The target is a DNA mimic protein DMP19 C-terminal domain-containing protein from Bacillales.

Target sequence: MKYKMRIEDLGTKEDIWNAVISAMCEYTFPTENEIANDTYMVYSYYSELESGGHEGLLNGFSWYIEEVGIVHYLQELTSNLKRIGAIDYSKIVKEYVGELWGLFQALENGEVDEEEFYEVVKKADSKYENLNGKLGELLENYFVIIYRDLIDIEG

Starting minibinder sequence: MKKLSRRERRKALYETFGDVLREYRAGRITAAEFRALVLENAPNPELADEEFLKGFKPLVRKR

Predicted structure:
């Protein structure tokens, strides 16, 4: 079921950005809608990295990673980042998120120190920050392309 | 009264208040409303810590 809006509420790219954010907030991932699933992957990476960092990503997606496996999750996330032109972000995910997932689980079992986990989190988050907000620009361009597939425009 | 580590606080926030966090990120509730909801409903008052919650920000853009 698509998020519903009126065309007069979608007049600027900022309107489209806010509309897609709102639709993704209510989205129950996953569904049969491939574009919504793909958008949710990159939206959720951006959402977590803009606040909680890679730790937040693992907290938010541990349920999914446990269900589909870390290899499948990494392939899905990196391919969707590449699709929107976020190549440097896909490299961060490839370099760190598998290791971070292993450390995240080891922490739950008391097998490693928190310092070991947070040392790698800091490195990954620093790499993200050094890209200077480019992901937001890439998502803005992507949202303008796909918003009609996520939003039921009435009127 | 046990203190939660940084990791325990973040994990508890996602487990208990994930839906509220999504509403805040979408701009449907204000930062004050977000904090008030966490304060009113948190099993541990450390989850309502203002400095902790400031680490989460809305994704919506102002016009």

All structures and binding effects described here are computed predictions, not measurements.

The first mutant, R61->A, changes a binder loop arginine that lies against target W17, forms a salt bridge with E140 and hydrogen-bonds through its backbone to N18. It greatly underperforms the starting design in silico. No reliable bound structure emerges, suggesting that the arginine helps anchor the loop.

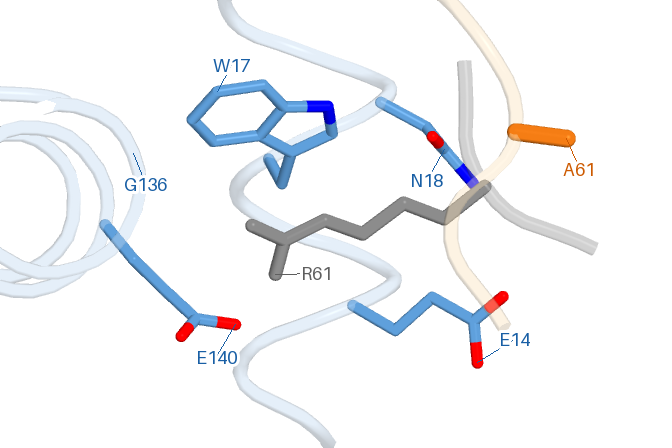
R61->A near target W17, N18 and E140, with the old side chain gray, the new one orange and target residues blue. In every panel, a dashed line is a polar contact in that particular model; the discussion ignores those that don't recur across predictions.

Y14->S, in the binder's first helix, replaces a tyrosine that hydrogen-bonds to target E48 and covers G56, N59 and G60. The mutation is expected to reduce affinity. Serine retains only the N59 contact, probably being too short to span the surface that the glycines leave open.

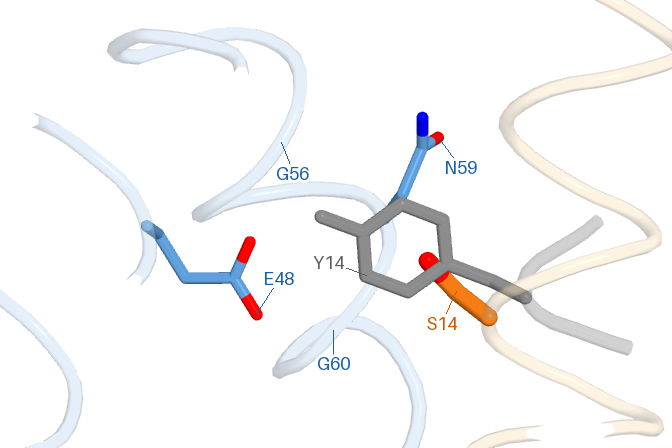
Y14->S near target E48, G56, N59 and G60.

F56->Y adds a hydroxyl to a binder loop ring resting on target S51. This mutant outperforms the start in silico and becomes the running best. The tyrosine only grazes S51 and G52, so the benefit may be indirect: binder R7 gains a salt bridge to target E114, and binder R22 packs against C25.

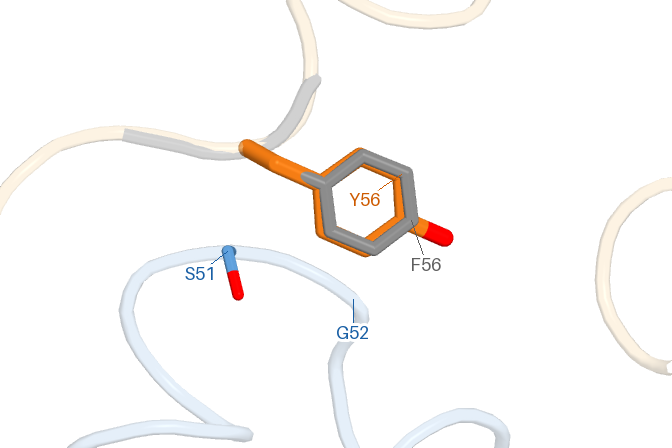
F56->Y beside target S51 and G52.

L59->F enlarges a binder loop residue nestled among target I21, Y43, Y46 and S47. Predicted affinity falls relative to the running best. The ring keeps the backbone bond to target W17 and trades Y43 for E50, while the new contacts of binder R7 and R22 disappear, possibly through a shift in seating.

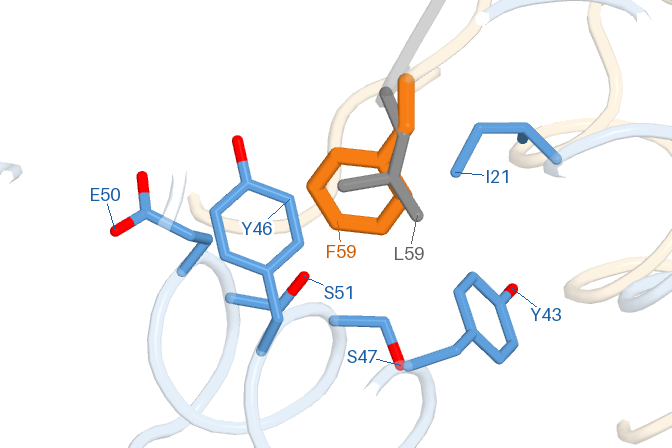
L59->F among target I21, Y43, Y46, S47 and E50.

V60->H alters the next loop residue, which touches target N18. A large reduction in affinity is expected. The binder cannot be placed with confidence, perhaps because the bulkier, more polar ring fits poorly here.

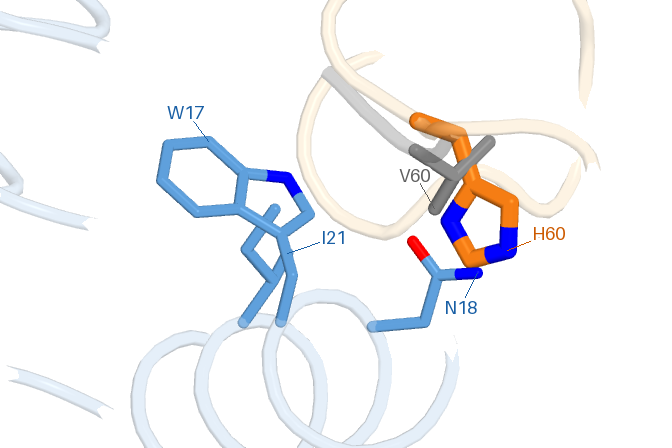
V60->H near target W17, N18 and I21.

L59->M and R61->L together change the binder's contacts with the target patch around I21 and with W17 and E140. The pair severely underperforms the running best in silico and yields no dependable complex. Losing the arginine is a plausible cause, given R61->A, although methionine may contribute.

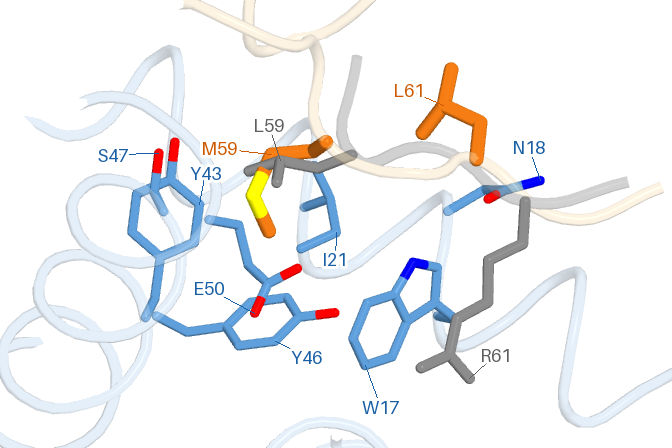
L59->M and R61->L near target W17, N18, I21 and Y46.

K11->R and R25->I both fall in the binder's first helix, where K11 pairs with target E108, and R25 pairs with E48 and hydrogen-bonds to S47 and S51. They are expected to reduce affinity sharply. R11 keeps its salt bridge and reaches target F104, whereas I25 exchanges the polar network for contact with C25. Neither mutation can be blamed alone.

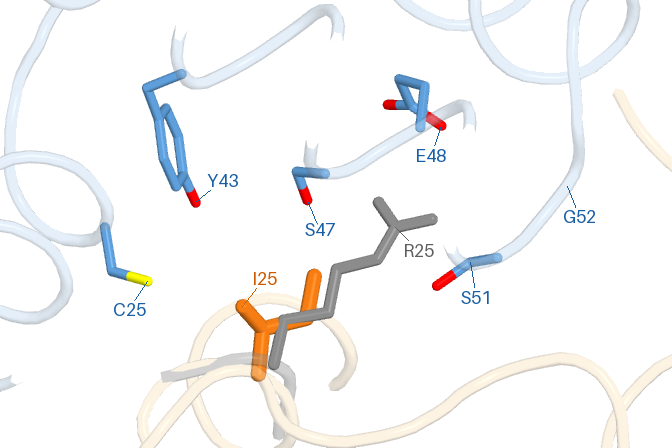
R25->I near target C25, S47, E48 and S51.

Y14->H and L59->A shrink the binder side chains facing the target's E48 and I21 patches, respectively. In silico, this mutant underperforms the running best. Histidine preserves the E48 hydrogen bond but loses G56, and alanine loses Y46 and S47, so thinner packing at either site may be responsible.

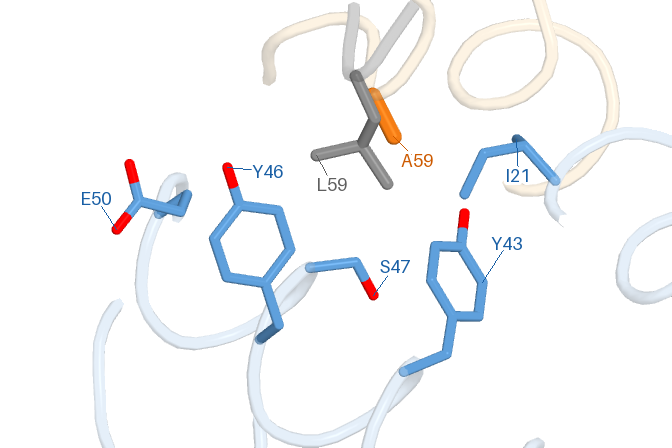
L59->A among target I21, Y43, Y46 and S47.

R25->P removes the binder arginine bonded to target S47, E48 and S51. Predicted affinity is essentially unchanged, and the mutation is not kept. Proline touches target C25, while binder R6 and R7 gain contacts with Y118. These may compensate, though such tolerance of a helix-disrupting residue is hard to explain.

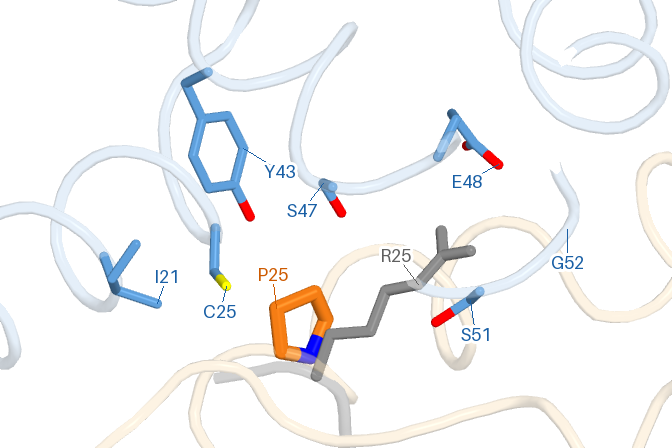
R25->P near target C25, S47, E48 and S51.

K57->M and K62->M neutralize binder loop lysines that merely brush target S51 and E14, respectively. The mutant underperforms by a wide margin in silico, with no credible bound arrangement. Such faint contacts do not explain this, but positive charge may matter near an acidic target.

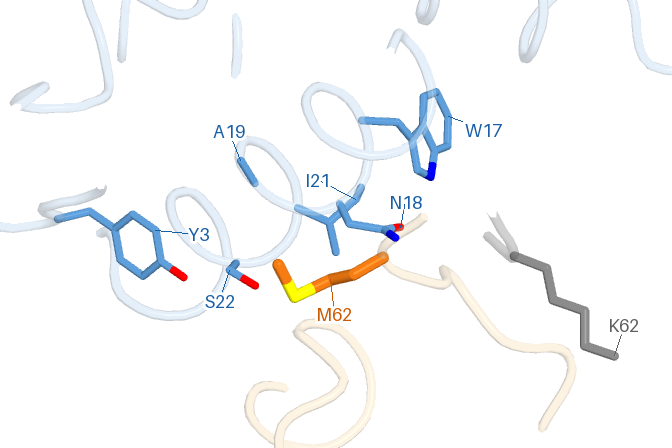
K62->M, overlaid on the earlier design's pose, near target W17, N18, I21 and S22.

Y14->E puts an acid in place of the binder ring that spans target E48, G56, N59 and G60. Affinity is expected to drop steeply. The binding mode becomes uncertain, plausibly because repulsion from E48 compounds the loss of the ring.

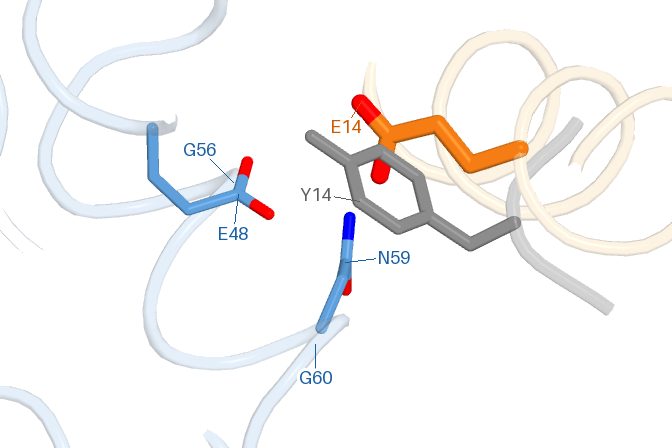
Y14->E near target E48, G56, N59 and G60.

Y56->E replaces the binder tyrosine that skims target S51 and G52. It performs on a par with the running best in silico, and tyrosine stays. Glutamate hydrogen-bonds to S51, suggesting that this position can do without a ring.

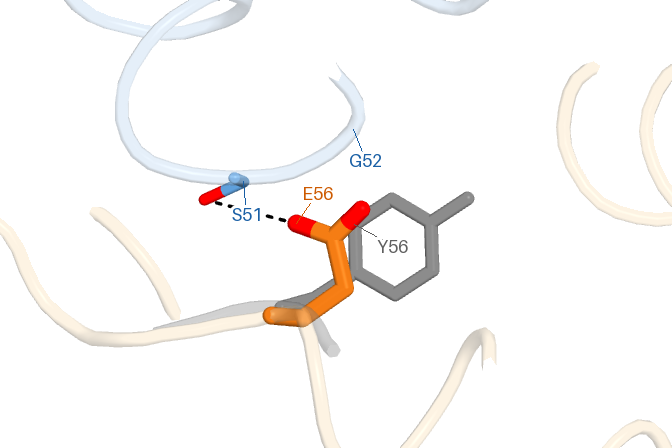
Y56->E beside target S51 and G52.

R22->M changes an arginine in the binder's first helix that lies against target C25 and hydrogen-bonds to its backbone. Reduced affinity is expected. Methionine makes only glancing contact with C25 and Y43, and its inability to donate that bond is a likely reason.

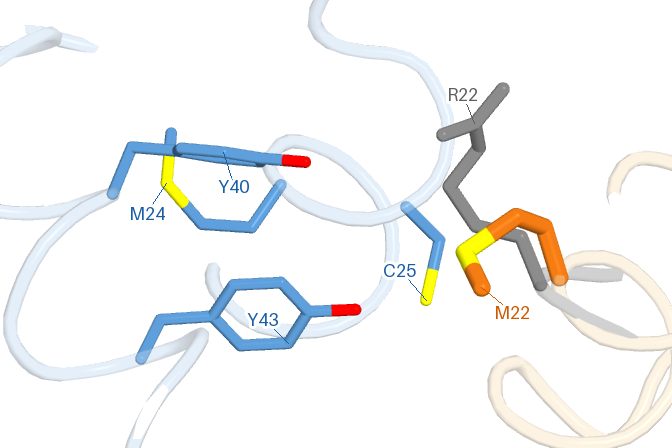
R22->M near target C25 and Y43.

R10->M, in the same helix, removes a salt bridge to target E55. The mutant greatly outperforms the running best in silico and takes its place. Methionine lies along target G52, E55 and N59, and binder R6 and R7 gain contacts with Y118. Close packing here seems worth more than a charge pair for which water competes.

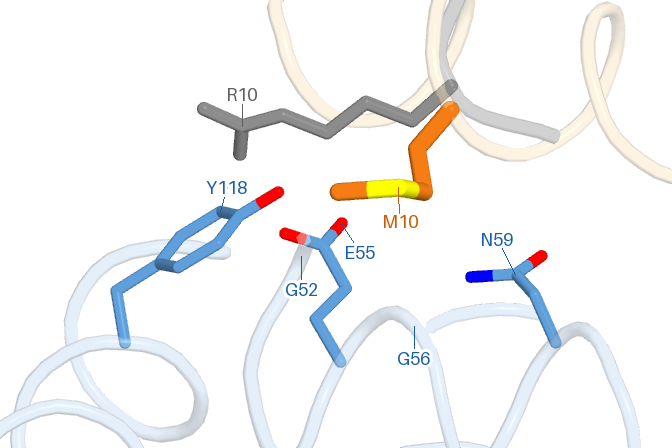
R10->M near target G52, E55, N59 and Y118.

R25->N shortens the binder side chain that bonds to target E48, S51 and the S47 backbone. Against the new running best, it is expected to reduce affinity substantially. Asparagine scarcely reaches I21, C25 and S47. It apparently loses the polar network without the compensating contacts seen with proline.

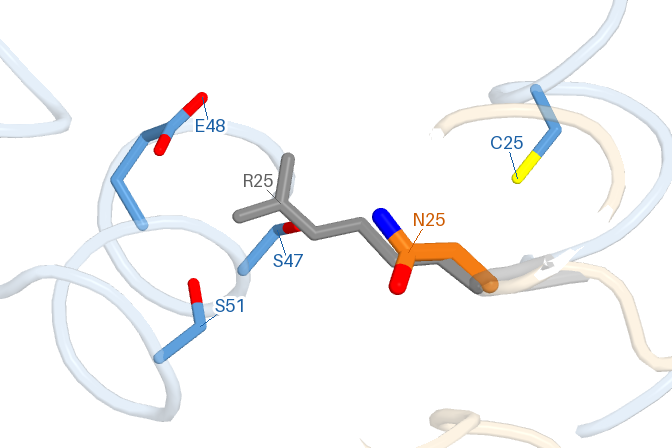
R25->N near target C25, S47, E48 and S51.

Y14->T and L59->N replace the binder ring over target E48, G56, N59 and G60 and the leucine against I21 and S47. Together they underperform heavily in silico. No trustworthy complex results, probably because small polar residues remove packing at one or both sites.

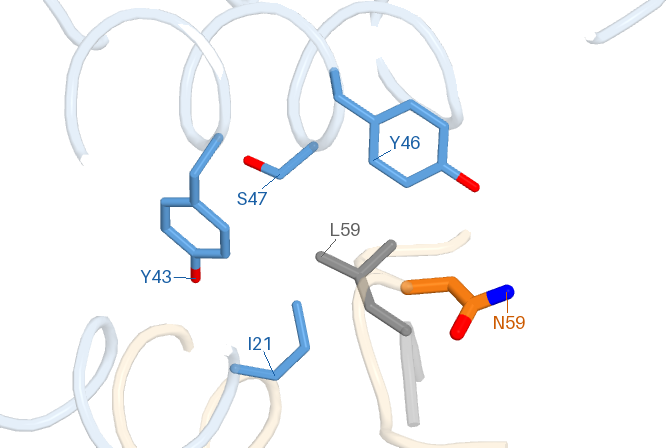
L59->N, overlaid on the earlier design's pose, near target I21, Y43, Y46 and S47.

M10->L puts a branched side chain where the binder meets target G52, E55 and N59. The expected loss of affinity is large. Leucine touches only E55, which suggests that methionine's reach and flexibility matter beyond hydrophobicity alone.

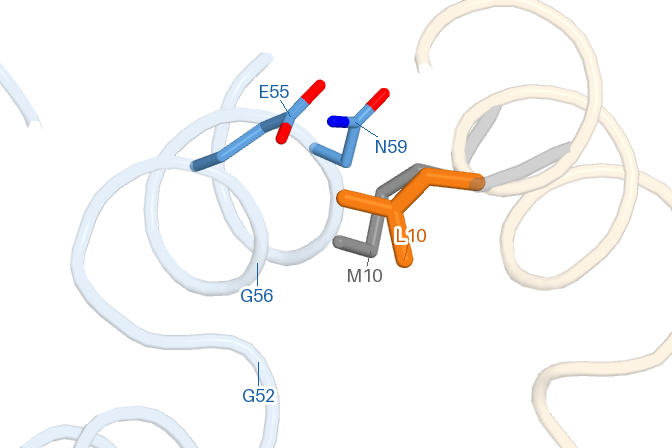
M10->L near target G52, E55, G56 and N59.

L47->M and L59->F change two binder loop leucines, the former without lasting target contact and the latter against target I21 and S47. This mutant outperforms the running best in silico, and both mutations are kept. M47 still makes no steady contact, while F59 adds target Y46 and E50. Binder M10 also reaches G56, and binder R61 pairs with E14. Because L59->F alone underperformed earlier, the gain may depend on M47, the M10 background or their combination with the ring.

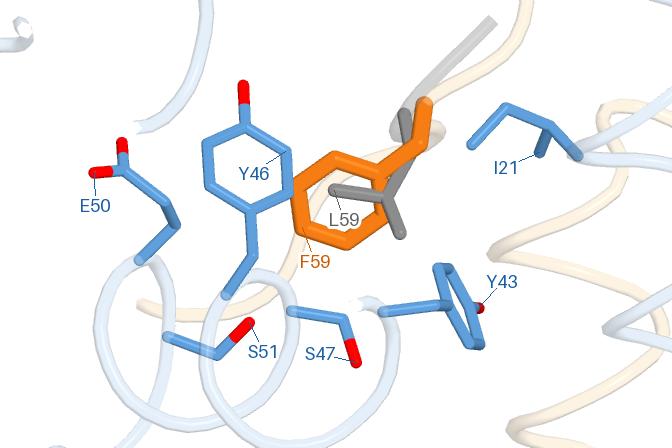
L59->F among target I21, Y46, S47 and E50.

The overall best design carries R10->M, L47->M, F56->Y and L59->F. It far outperforms the start in silico, and its interface is predicted with confidence.

Final sequence: MKKLSRRERMKALYETFGDVLREYRAGRITAAEFRALVLENAPNPEMADEEFLKGYKPFVRKR

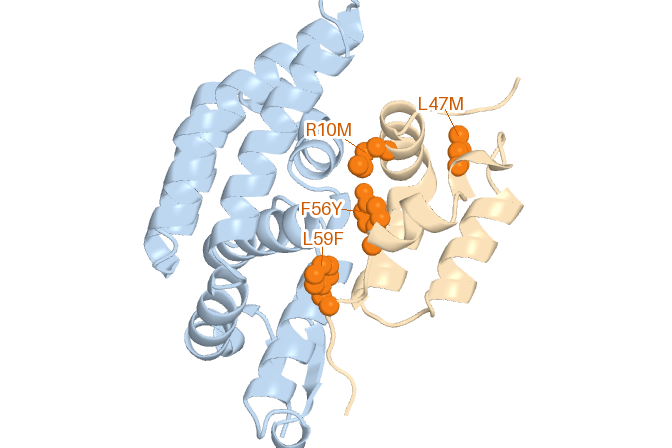
The final complex, with the target pale blue, the binder pale orange and side chains that differ from the start as orange spheres.

The predictions favor a binder that grips this target with its first helix and its C-terminal loop. On the helix, they favor a flexible methionine at position 10 along target G52, E55, G56 and N59, and a tyrosine at 14 that bonds to E48 while covering the nearby glycines. Arginines suit binder position 22, against the target's C25 backbone, and position 25, against S47, E48 and S51, although proline is tolerated at 25.

In the binder loop, they favor a sizeable hydrophobic residue at 59 against target I21 and Y46 (leucine or phenylalanine, depending on context), a compact valine at 60, and an arginine at 61 beside target E14, W17 and E140. Position 56 accepts tyrosine or glutamate. They disfavor leucine at binder position 10, small or acidic residues at 14, methionine at 22, asparagine at 25, histidine at 60, and removing R61 or the K57 and K62 pair.